The target is 3-hydroxyacyl-ACP dehydratase from Bacteroidota.

Target sequence: MKKLFTIESVTATEPGNFRATARLNTTHEVFQGHFPEVPILPGVCSLYLIRICTETILGKKLQYVAVGTCKFSSVVEPLREETLLMNAKTEVQEETNEIKVSAELQYGTHPVLKMQALMKEVGI

Starting nanobody binder, numbered sequentially along the chain: QVQLVESGGGLVQPGGRLRLSCAASGFTSSSYSMQWYRQSPGTERELVAAILGSDGYTDYGDSVKGRFTISRDNAKTTVYLEMNSLKPEDTATYYCSANKDGEQYWGRGTQVTVSS

A model of the two together, with the target as the first chain:
């Protein structure tokens, strides 16, 4: 089965912050449905990508505790070969050791998702 | 202090094979991720292969997919890159990278030259 994302880079920008790039497999089965003219990237797929990239930067196994603010602009233009660009900030919460993540995901110049969430390390 | 040491580079003919190793030391735990990048003169550094996240998600650059394989030892101190069906376009300095707690570390690189 073909992957939905090919992650091209995950780069630390400042302590705890990172930038990631990925290519979207626009022919993936997830885009087959009732929206042939306006393909939609499901929010759970975006959350997965954010978690994988965050885990990569922090070197930890993480799980979501809560997803707070989440704004979608779900338009994907597959005929325009564009890059998924993620910019994220992470901050360890001193009292709980949970990780606050603020992430923005764009496809080309089009916003896909803005999100704030809490994650925790698995096995603590 | 953290150190990443690449080895296994060299001169090889087109169609040949090489295995790169990257040994990590100085981390206080085995909780870190490791990747391979490469760079040719006049180009940007590009991701070649990675074990991303915590669940063994692997990814490859399009130009190496199906030819290169990334793996990591059970102790998680060494990452390998098995390179098969090598082409002149694979000529580059190959860098090991690791991430922990939001910091990114780099090795000094190992040269791979594919030439007849």
């Amino acid at each position: 089965m073909k992957k939905l994302f090919t992650i091209e880079s995950v780069t630390a920008t400042e302590p705890g912050n990172f930038r990631a790039t990925a290519r979207l497999n626009t022919t993936h089965e997830v885009f087959q449905g009732h929206f042939p003219e306006v393909p939609i990237l499901p929010g759970v797929c975006s959350l997965y990508l954010i978690r994988i990239c965050t885990e990569t930067i922090l070197g930890k196994k993480l799980q979501y505790v809560a997803v707070g603010t989440c704004k979608f602009s779900s338009v994907v233009e597959p005929l325009r070969e564009e890059t998924l660009l993620m910019n994220a900030k992470t901050e360890v919460q001193e009292e709980t050791n949970e990780i606050k993540v603020s992430a923005e995901l764009q496809y080309g110049t089009h916003p896909v998702l803005k999100m704030q969430a809490l994650m925790k390390e698995v096995g603590i | 202090q953290v150190q990443l040491v690449e080895s296994g580079g060299g001169l090889v003919q087109p169609g040949g094979r090489l295995r790169l190793s990257c040994a990590a030391s100085g981390f206080t735990s085995s909780s870190y991720s490791m990747q391979w990048y490469r760079q040719s003169p006049g180009t940007e550094r590009e991701l070649v292969a990675a074990i991303l996240g915590s669940d063994g998600y692997t990814d490859y650059g399009d130009s190496v997919k199906g030819r290169f394989t990334i793996s990591r030892d059970n102790a998680k101190t060494t990452v390998y890159l098995e390179m098969n069906s090598l082409k002149p376009e694979d000529t580059a300095t190959y860098y090991c990278s690791a991430n922990k707690d939001g910091e990114q570390y780099w090795g000094r690189g190992t040269q791979v030259t594919v030439s007849s």

All structures and binding effects described here were predicted by computation, not measured in a laboratory.

## Candidate 1: G102F

The first edit replaced the binder's Gly102, in CDR3, with a large aromatic residue. The starting design had no reliably modelled position on the target, so no contacts could be assigned to this glycine.

Taken on its own, G102F appeared to disfavor predicted binding. The variant also lacked a dependable pose, leaving no contacts to explain the decline. The starting design remained the parent sequence.

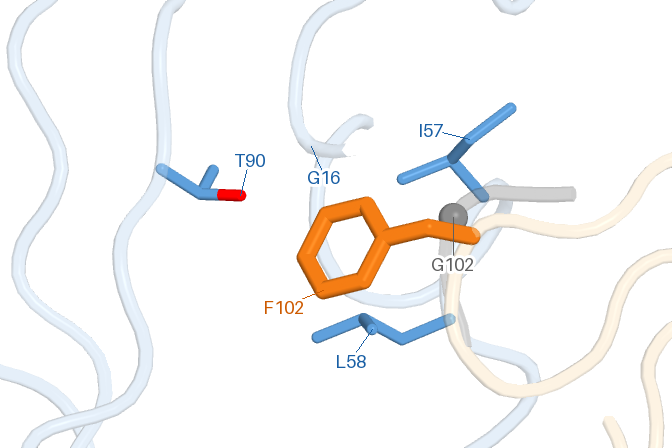
G102F near target Gly16, Ile57, Leu58 and Thr90, with the old side chain in gray, the new one in orange and target residues in blue. In every panel, a dashed line is a polar contact in that particular model; the text follows the consensus of the predictions, so the two can differ.

## Candidate 2: L52Y

This edit exchanged the binder's Leu52, in CDR2, for tyrosine. With the pose still unsettled, the leucine had no known partners.

Adding L52Y to the binder was expected to make binding tighter. Tyr52 lay against target Ile7, on a strand, and hydrogen-bonded to its backbone. A ring bearing a polar group can offer both packing and a directional bond, which probably helped locate the binder. L52Y entered the parent sequence.

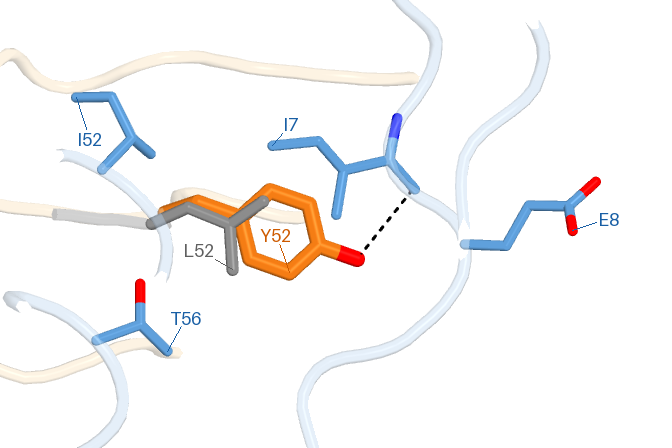
L52Y beside target Ile7, Glu8, Ile52 and Thr56.

## Candidate 3: Y52H

Histidine, a smaller and more polar ring, next replaced the binder's Tyr52, which had packed against target Ile7 and bonded to its backbone.

The Y52H variant was predicted to bind about as well as the parent sequence. His52 kept the packing but lost the hydrogen bond. Elsewhere, binder Asp59 met target Ile7 and binder Asp62 formed a salt bridge with target Arg23, although binder Lys65 brought a like charge near that arginine. These changes may have balanced out. Tyr52 was retained.

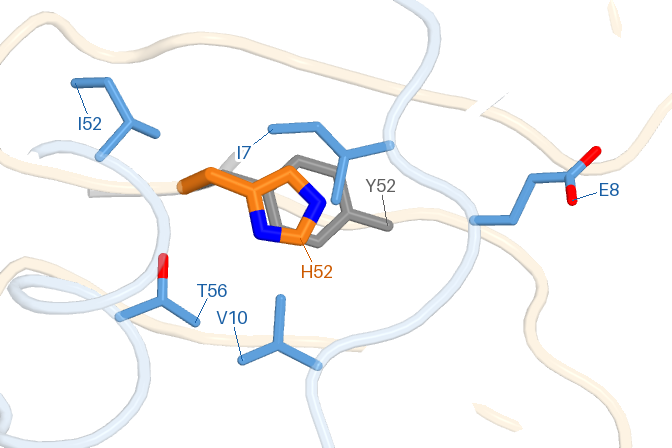
Y52H among target Ile7, Glu8, Val10, Ile52 and Thr56.

## Candidate 4: G102K

A long, positively charged lysine took the place of the binder's Gly102, which at this stage only grazed target Ala12.

By itself, G102K appeared to weaken predicted binding, and the variant had no well-defined pose. Since phenylalanine had also fared worse, the loop may have needed glycine's small size or backbone freedom. Gly102 stayed.

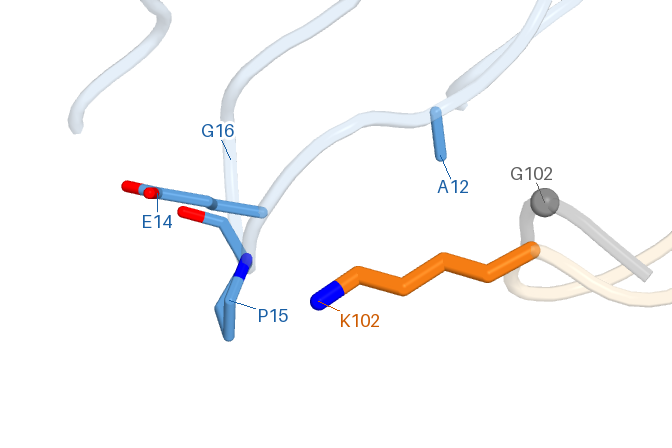
G102K overlaid on the parent's pose, near target Ala12, Glu14, Pro15 and Gly16.

## Candidate 5: S31Y

In CDR1, the binder's Ser31 became tyrosine. The serine had rested against target Lys60.

Adding S31Y was predicted to make binding much tighter, yet Tyr31 made no persistent contact with the target. The new interactions lay elsewhere: binder Ser33 hydrogen-bonded to target Thr56, binder Asp55 packed against target Tyr48, and binder Asp62 paired with target Arg23. The tyrosine may have acted indirectly, through loop shape or the seating of the binder, but its own contacts did not explain the gain. S31Y joined L52Y in the parent sequence.

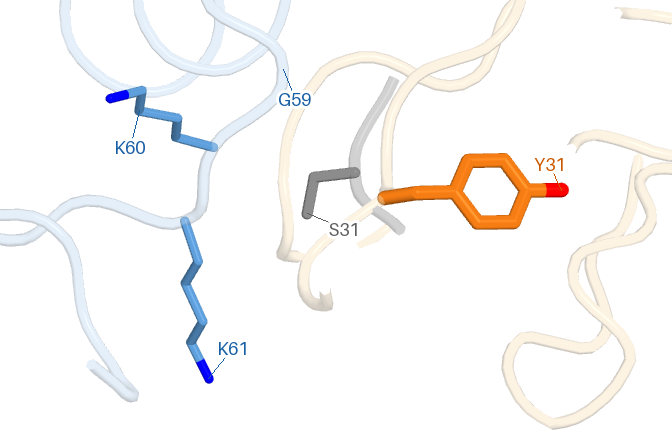
S31Y next to target Gly59, Lys60 and Lys61.

## Candidate 6: Y52L

This edit restored the original leucine at binder position 52. Tyr52 now touched target Ile7, Val10 and Thr56 and still bonded to the Ile7 backbone.

The Y52L variant was expected to bind far less tightly than the parent sequence, and its placement became uncertain. Leucine has neither a flat ring nor a side-chain hydrogen-bond donor, and Tyr31 apparently could not compensate. Tyr52 was kept.

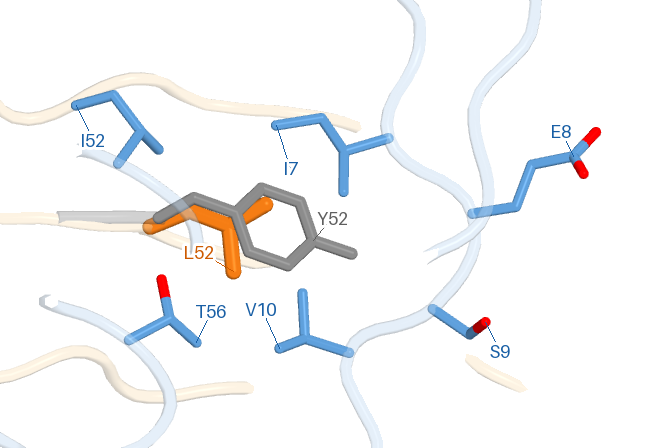
Y52L with target Ile7, Glu8, Ser9, Val10, Ile52 and Thr56.

## Candidate 7: Y52W

Tryptophan was then tried in place of the binder's Tyr52, with its backbone bond to target Ile7 and its packing on Ile7, Val10 and Thr56.

Taken on its own, Y52W appeared to favor binding in the prediction. Trp52 preserved those interactions and also reached target Ser9. Binder framework residue Leu47 gained contact with target Glu8, while binder Asp55 lost its packing on target Tyr48. The broader indole ring probably covered more of the strand while still supplying a hydrogen-bond donor. The parent sequence now carried Tyr31 and Trp52.

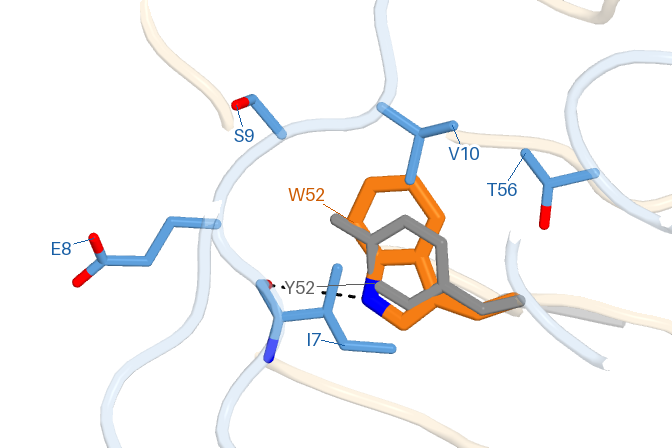
Y52W against target Ile7, Glu8, Ser9, Val10 and Thr56.

## Candidate 8: G53Y

The neighboring CDR2 residue, Gly53, was changed to tyrosine. Its backbone had hydrogen-bonded to Thr56 in a target helix.

Adding G53Y was expected to make binding much weaker, and no reliable pose emerged. Such a close backbone approach probably left little room for a ring, or depended on a conformation that glycine adopts easily. The edit was dropped.

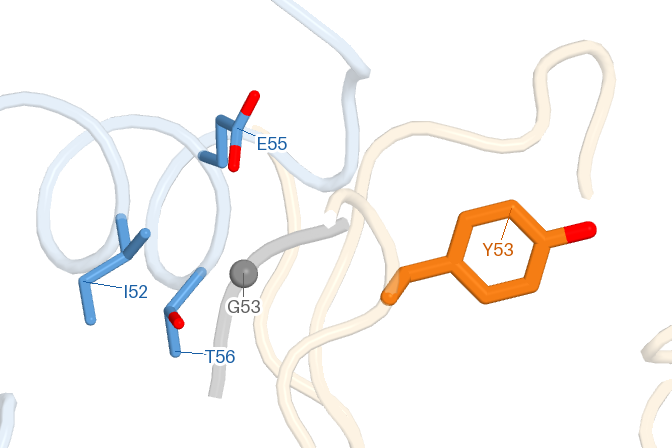
G53Y superimposed on the parent's pose, beside target Ile52, Glu55 and Thr56.

## Candidate 9: N99M

Methionine replaced the binder's Asn99, a CDR3 residue that lay against target Ile57.

The N99M variant was predicted to bind roughly as well as the parent sequence. Met99 touched target Val10 and Thr56 as well as Ile57. Its flexible, nonpolar chain seemed to suit this largely hydrophobic patch, but the wider contact brought no clear benefit, so Asn99 remained.

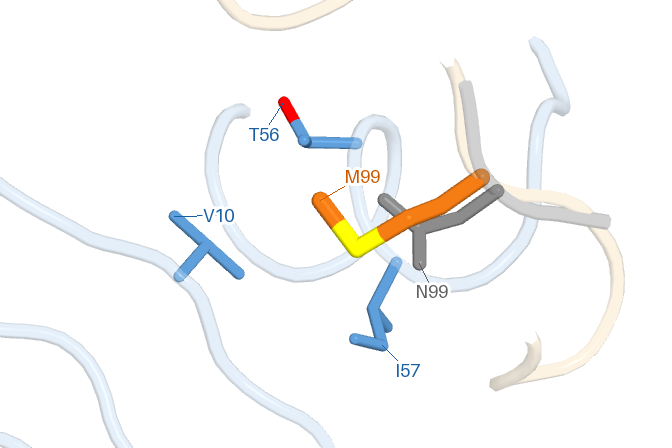
N99M facing target Val10, Thr56 and Ile57.

## Candidate 10: K100F

The binder's Lys100, also in CDR3, became phenylalanine. The lysine had only brushed target Ile57 and Leu58.

On its own, K100F appeared to disfavor predicted binding. Phe100 made similarly faint contact with those residues and with target Gly59. The contacts gave no clear cause, though the edit may have left a hydrophobic ring exposed where a charged group had been comfortable in water. Lys100 was retained.

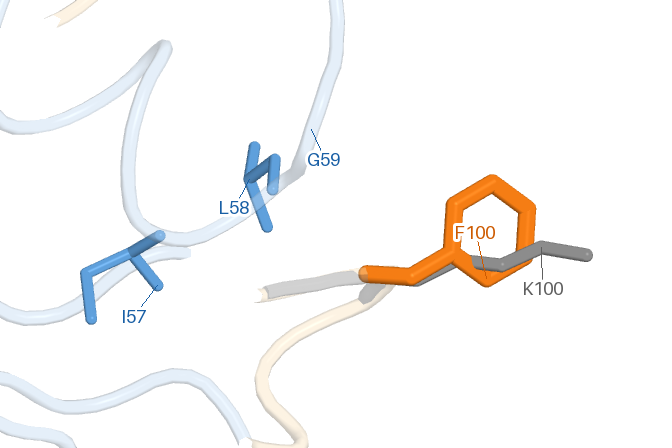
K100F near target Ile57, Leu58 and Gly59.

## Candidate 11: N99D

This edit swapped the amide of the binder's Asn99, which packed against target Ile57, for a carboxylate of similar size.

Adding N99D was predicted to weaken binding greatly, and the binder no longer had a settled position. With shape almost unchanged, charge was the likely cause, since stripping water from a carboxylate beside nonpolar residues is costly. The parent sequence kept Asn99.

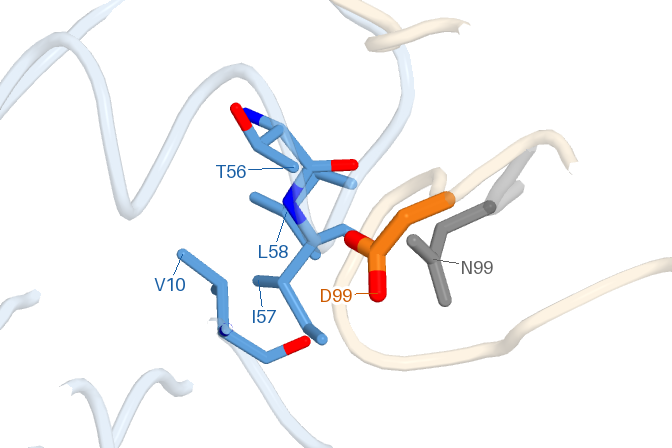
N99D laid onto the parent's pose, with target Val10, Thr56, Ile57 and Leu58.

## Candidate 12: D55G

Glycine replaced the binder's Asp55 in CDR2. The aspartate had hydrogen-bonded to target Tyr48 and formed a salt bridge with target Arg51, both helical residues.

The D55G variant was expected to bind far more weakly than the parent sequence, and it could not be placed with confidence. Removing the carboxylate probably cost the loop a polar anchor, and glycine may also have loosened it. Asp55 stayed.

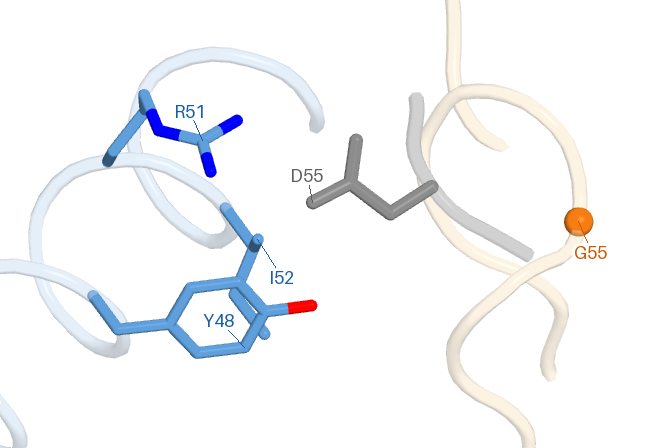
D55G overlaid on the parent's pose, near target Tyr48, Arg51 and Ile52.

## Candidate 13: N99R

Arginine was the next replacement for the binder's Asn99, the residue resting on target Ile57.

Taken alone, R at this position, the N99R edit, appeared to disfavor predicted binding strongly, leaving no dependable pose. Neutral asparagine and methionine had both been accommodated, whereas neither charged residue was. This suggested a site intolerant of either charge, although arginine's bulk may have contributed. The edit was set aside.

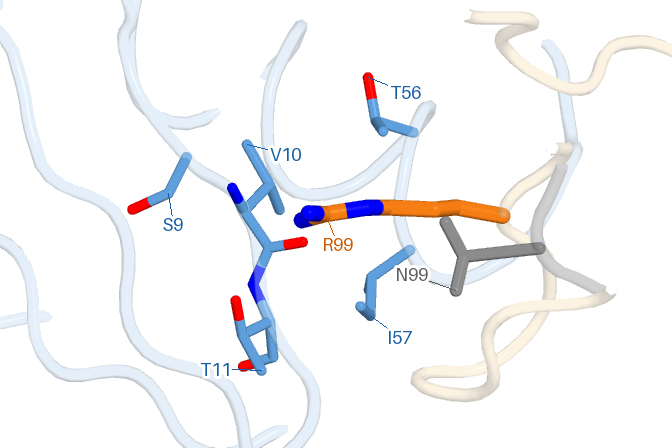
N99R superimposed on the parent's pose, among target Ser9, Val10, Thr11, Thr56 and Ile57.

## Candidate 14: K100R

The binder's Lys100, in glancing contact with target Ile57 and Leu58, was exchanged for arginine.

Adding K100R was expected to leave binding essentially unchanged. Arg100 skimmed the same residues and target Gly59. Alongside the phenylalanine result, this suggested a peripheral position suited to a flexible, positively charged side chain. The parent sequence kept its lysine.

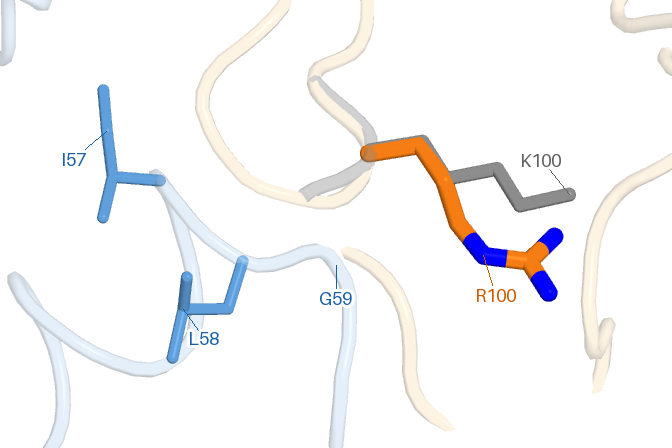
K100R beside target Ile57, Leu58 and Gly59.

## Candidate 15: Y31D

Aspartate replaced the binder's Tyr31, which in the current parent sequence lightly touched target Gly59, Lys60 and Lys61.

The Y31D variant was predicted to bind much less tightly than the parent sequence and had no reliable placement. Nearby target lysines were therefore not enough to make an acid favorable. Serine and aspartate both fared far worse than tyrosine, hinting that the ring's bulk mattered, though its faint contacts did not show how. Tyr31 remained.

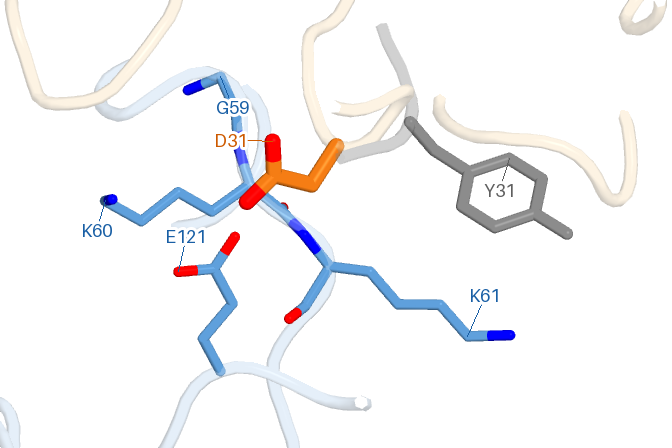
Y31D laid onto the parent's pose, near target Gly59, Lys60, Lys61 and Glu121.

## Candidate 16: D101M

The binder's Asp101, in CDR3, became methionine. The aspartate had a salt bridge with target Lys60 and a backbone-to-backbone hydrogen bond with target Leu58.

Taken on its own, D101M appeared to reduce predicted binding. Met101 kept the backbone bond and lay against Lys60, but could not pair with its charge. Packing was apparently a poor substitute for the salt bridge, and Asp101 was kept.

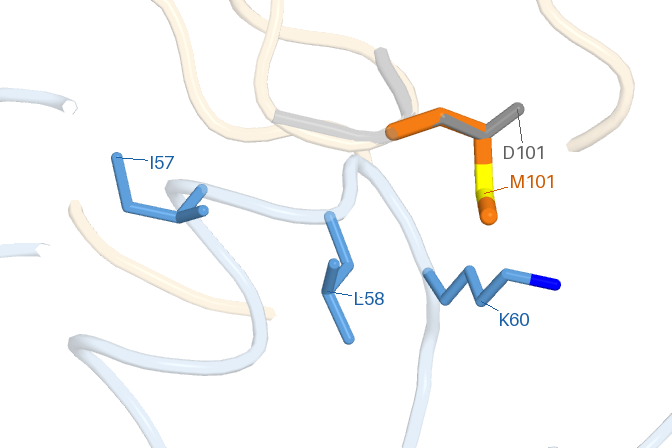
D101M with target Ile57, Leu58 and Lys60.

## Candidate 17: D59E

This edit lengthened the binder's Asp59, in CDR2, by a methylene group. The aspartate had formed a salt bridge with target Lys3, packed against Thr6 and hydrogen-bonded to the Ile7 backbone.

Adding D59E was expected to make binding weaker. Glu59 kept the Lys3 and Thr6 contacts but lost the backbone bond. Binder Asp55 gained packing on target Ile52, while binder Leu47 lost target Glu8 and binder Tyr57 lost target Tyr48 and Ile52. The longer acid probably shifted the fit despite conserving charge. Asp59 was retained.

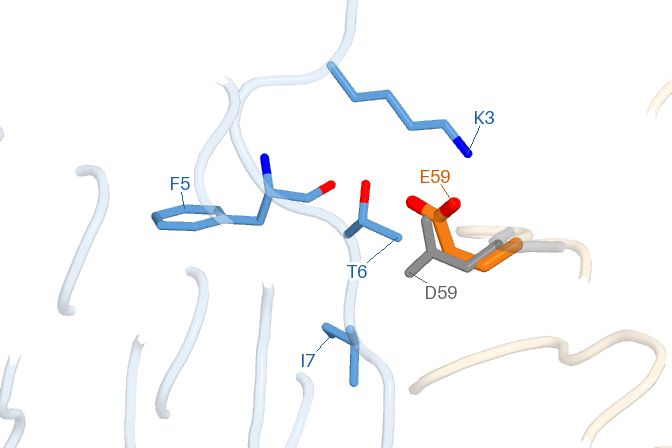
D59E alongside target Lys3, Phe5, Thr6 and Ile7.

## The resulting design

The best design overall was candidate 7, carrying S31Y/L52W relative to the start. It had a confidently modelled interface and far better predicted binding than the starting nanobody.

Final sequence: QVQLVESGGGLVQPGGRLRLSCAASGFTSSYYSMQWYRQSPGTERELVAAIWGSDGYTDYGDSVKGRFTISRDNAKTTVYLEMNSLKPEDTATYYCSANKDGEQYWGRGTQVTVSS

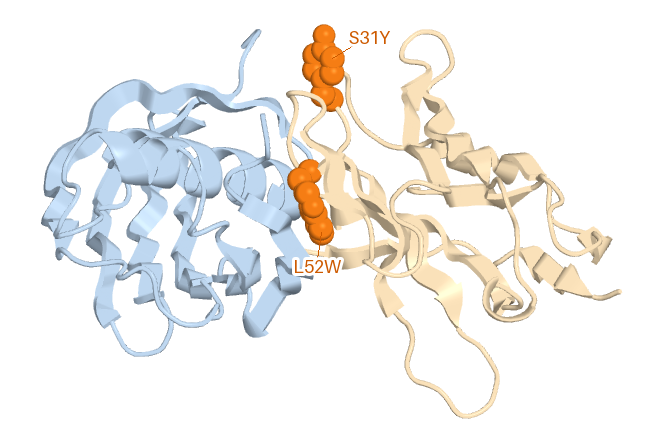
The whole final complex, with the target in pale blue, the binder in pale orange and side chains that differ from the start as orange spheres.

## What the predictions favored

CDR2 carried most of the modelled interface, bridging a target strand and helix. Binder position 52 favored a broad aromatic ring able to bond to the target's Ile7 backbone. Tryptophan did best, histidine matched tyrosine in an earlier background, and leucine did poorly. Position 53 favored glycine, close against target Thr56. Binder Ser33, Ser54, Tyr57 and Thr58 added hydrogen bonds but were never varied.

The predictions also favored binder acids facing the target's positive charges: Asp55 with Arg51, Asp59 with Lys3, Asp101 with Lys60, and the untested Asp62 with Arg23. In CDR3, they favored a neutral residue at 99, lysine or arginine at 100, and glycine at 102, whose backbone bonded to that of target Ile57 in the final model. Tyrosine was preferred at 31 despite little direct contact.

The changes to avoid, by these predictions, were bulk at binder positions 53 and 102, charge at 99, phenylalanine at 100, small polar residues at 31, loss of the acids at 55 and 101, and a longer acid at 59.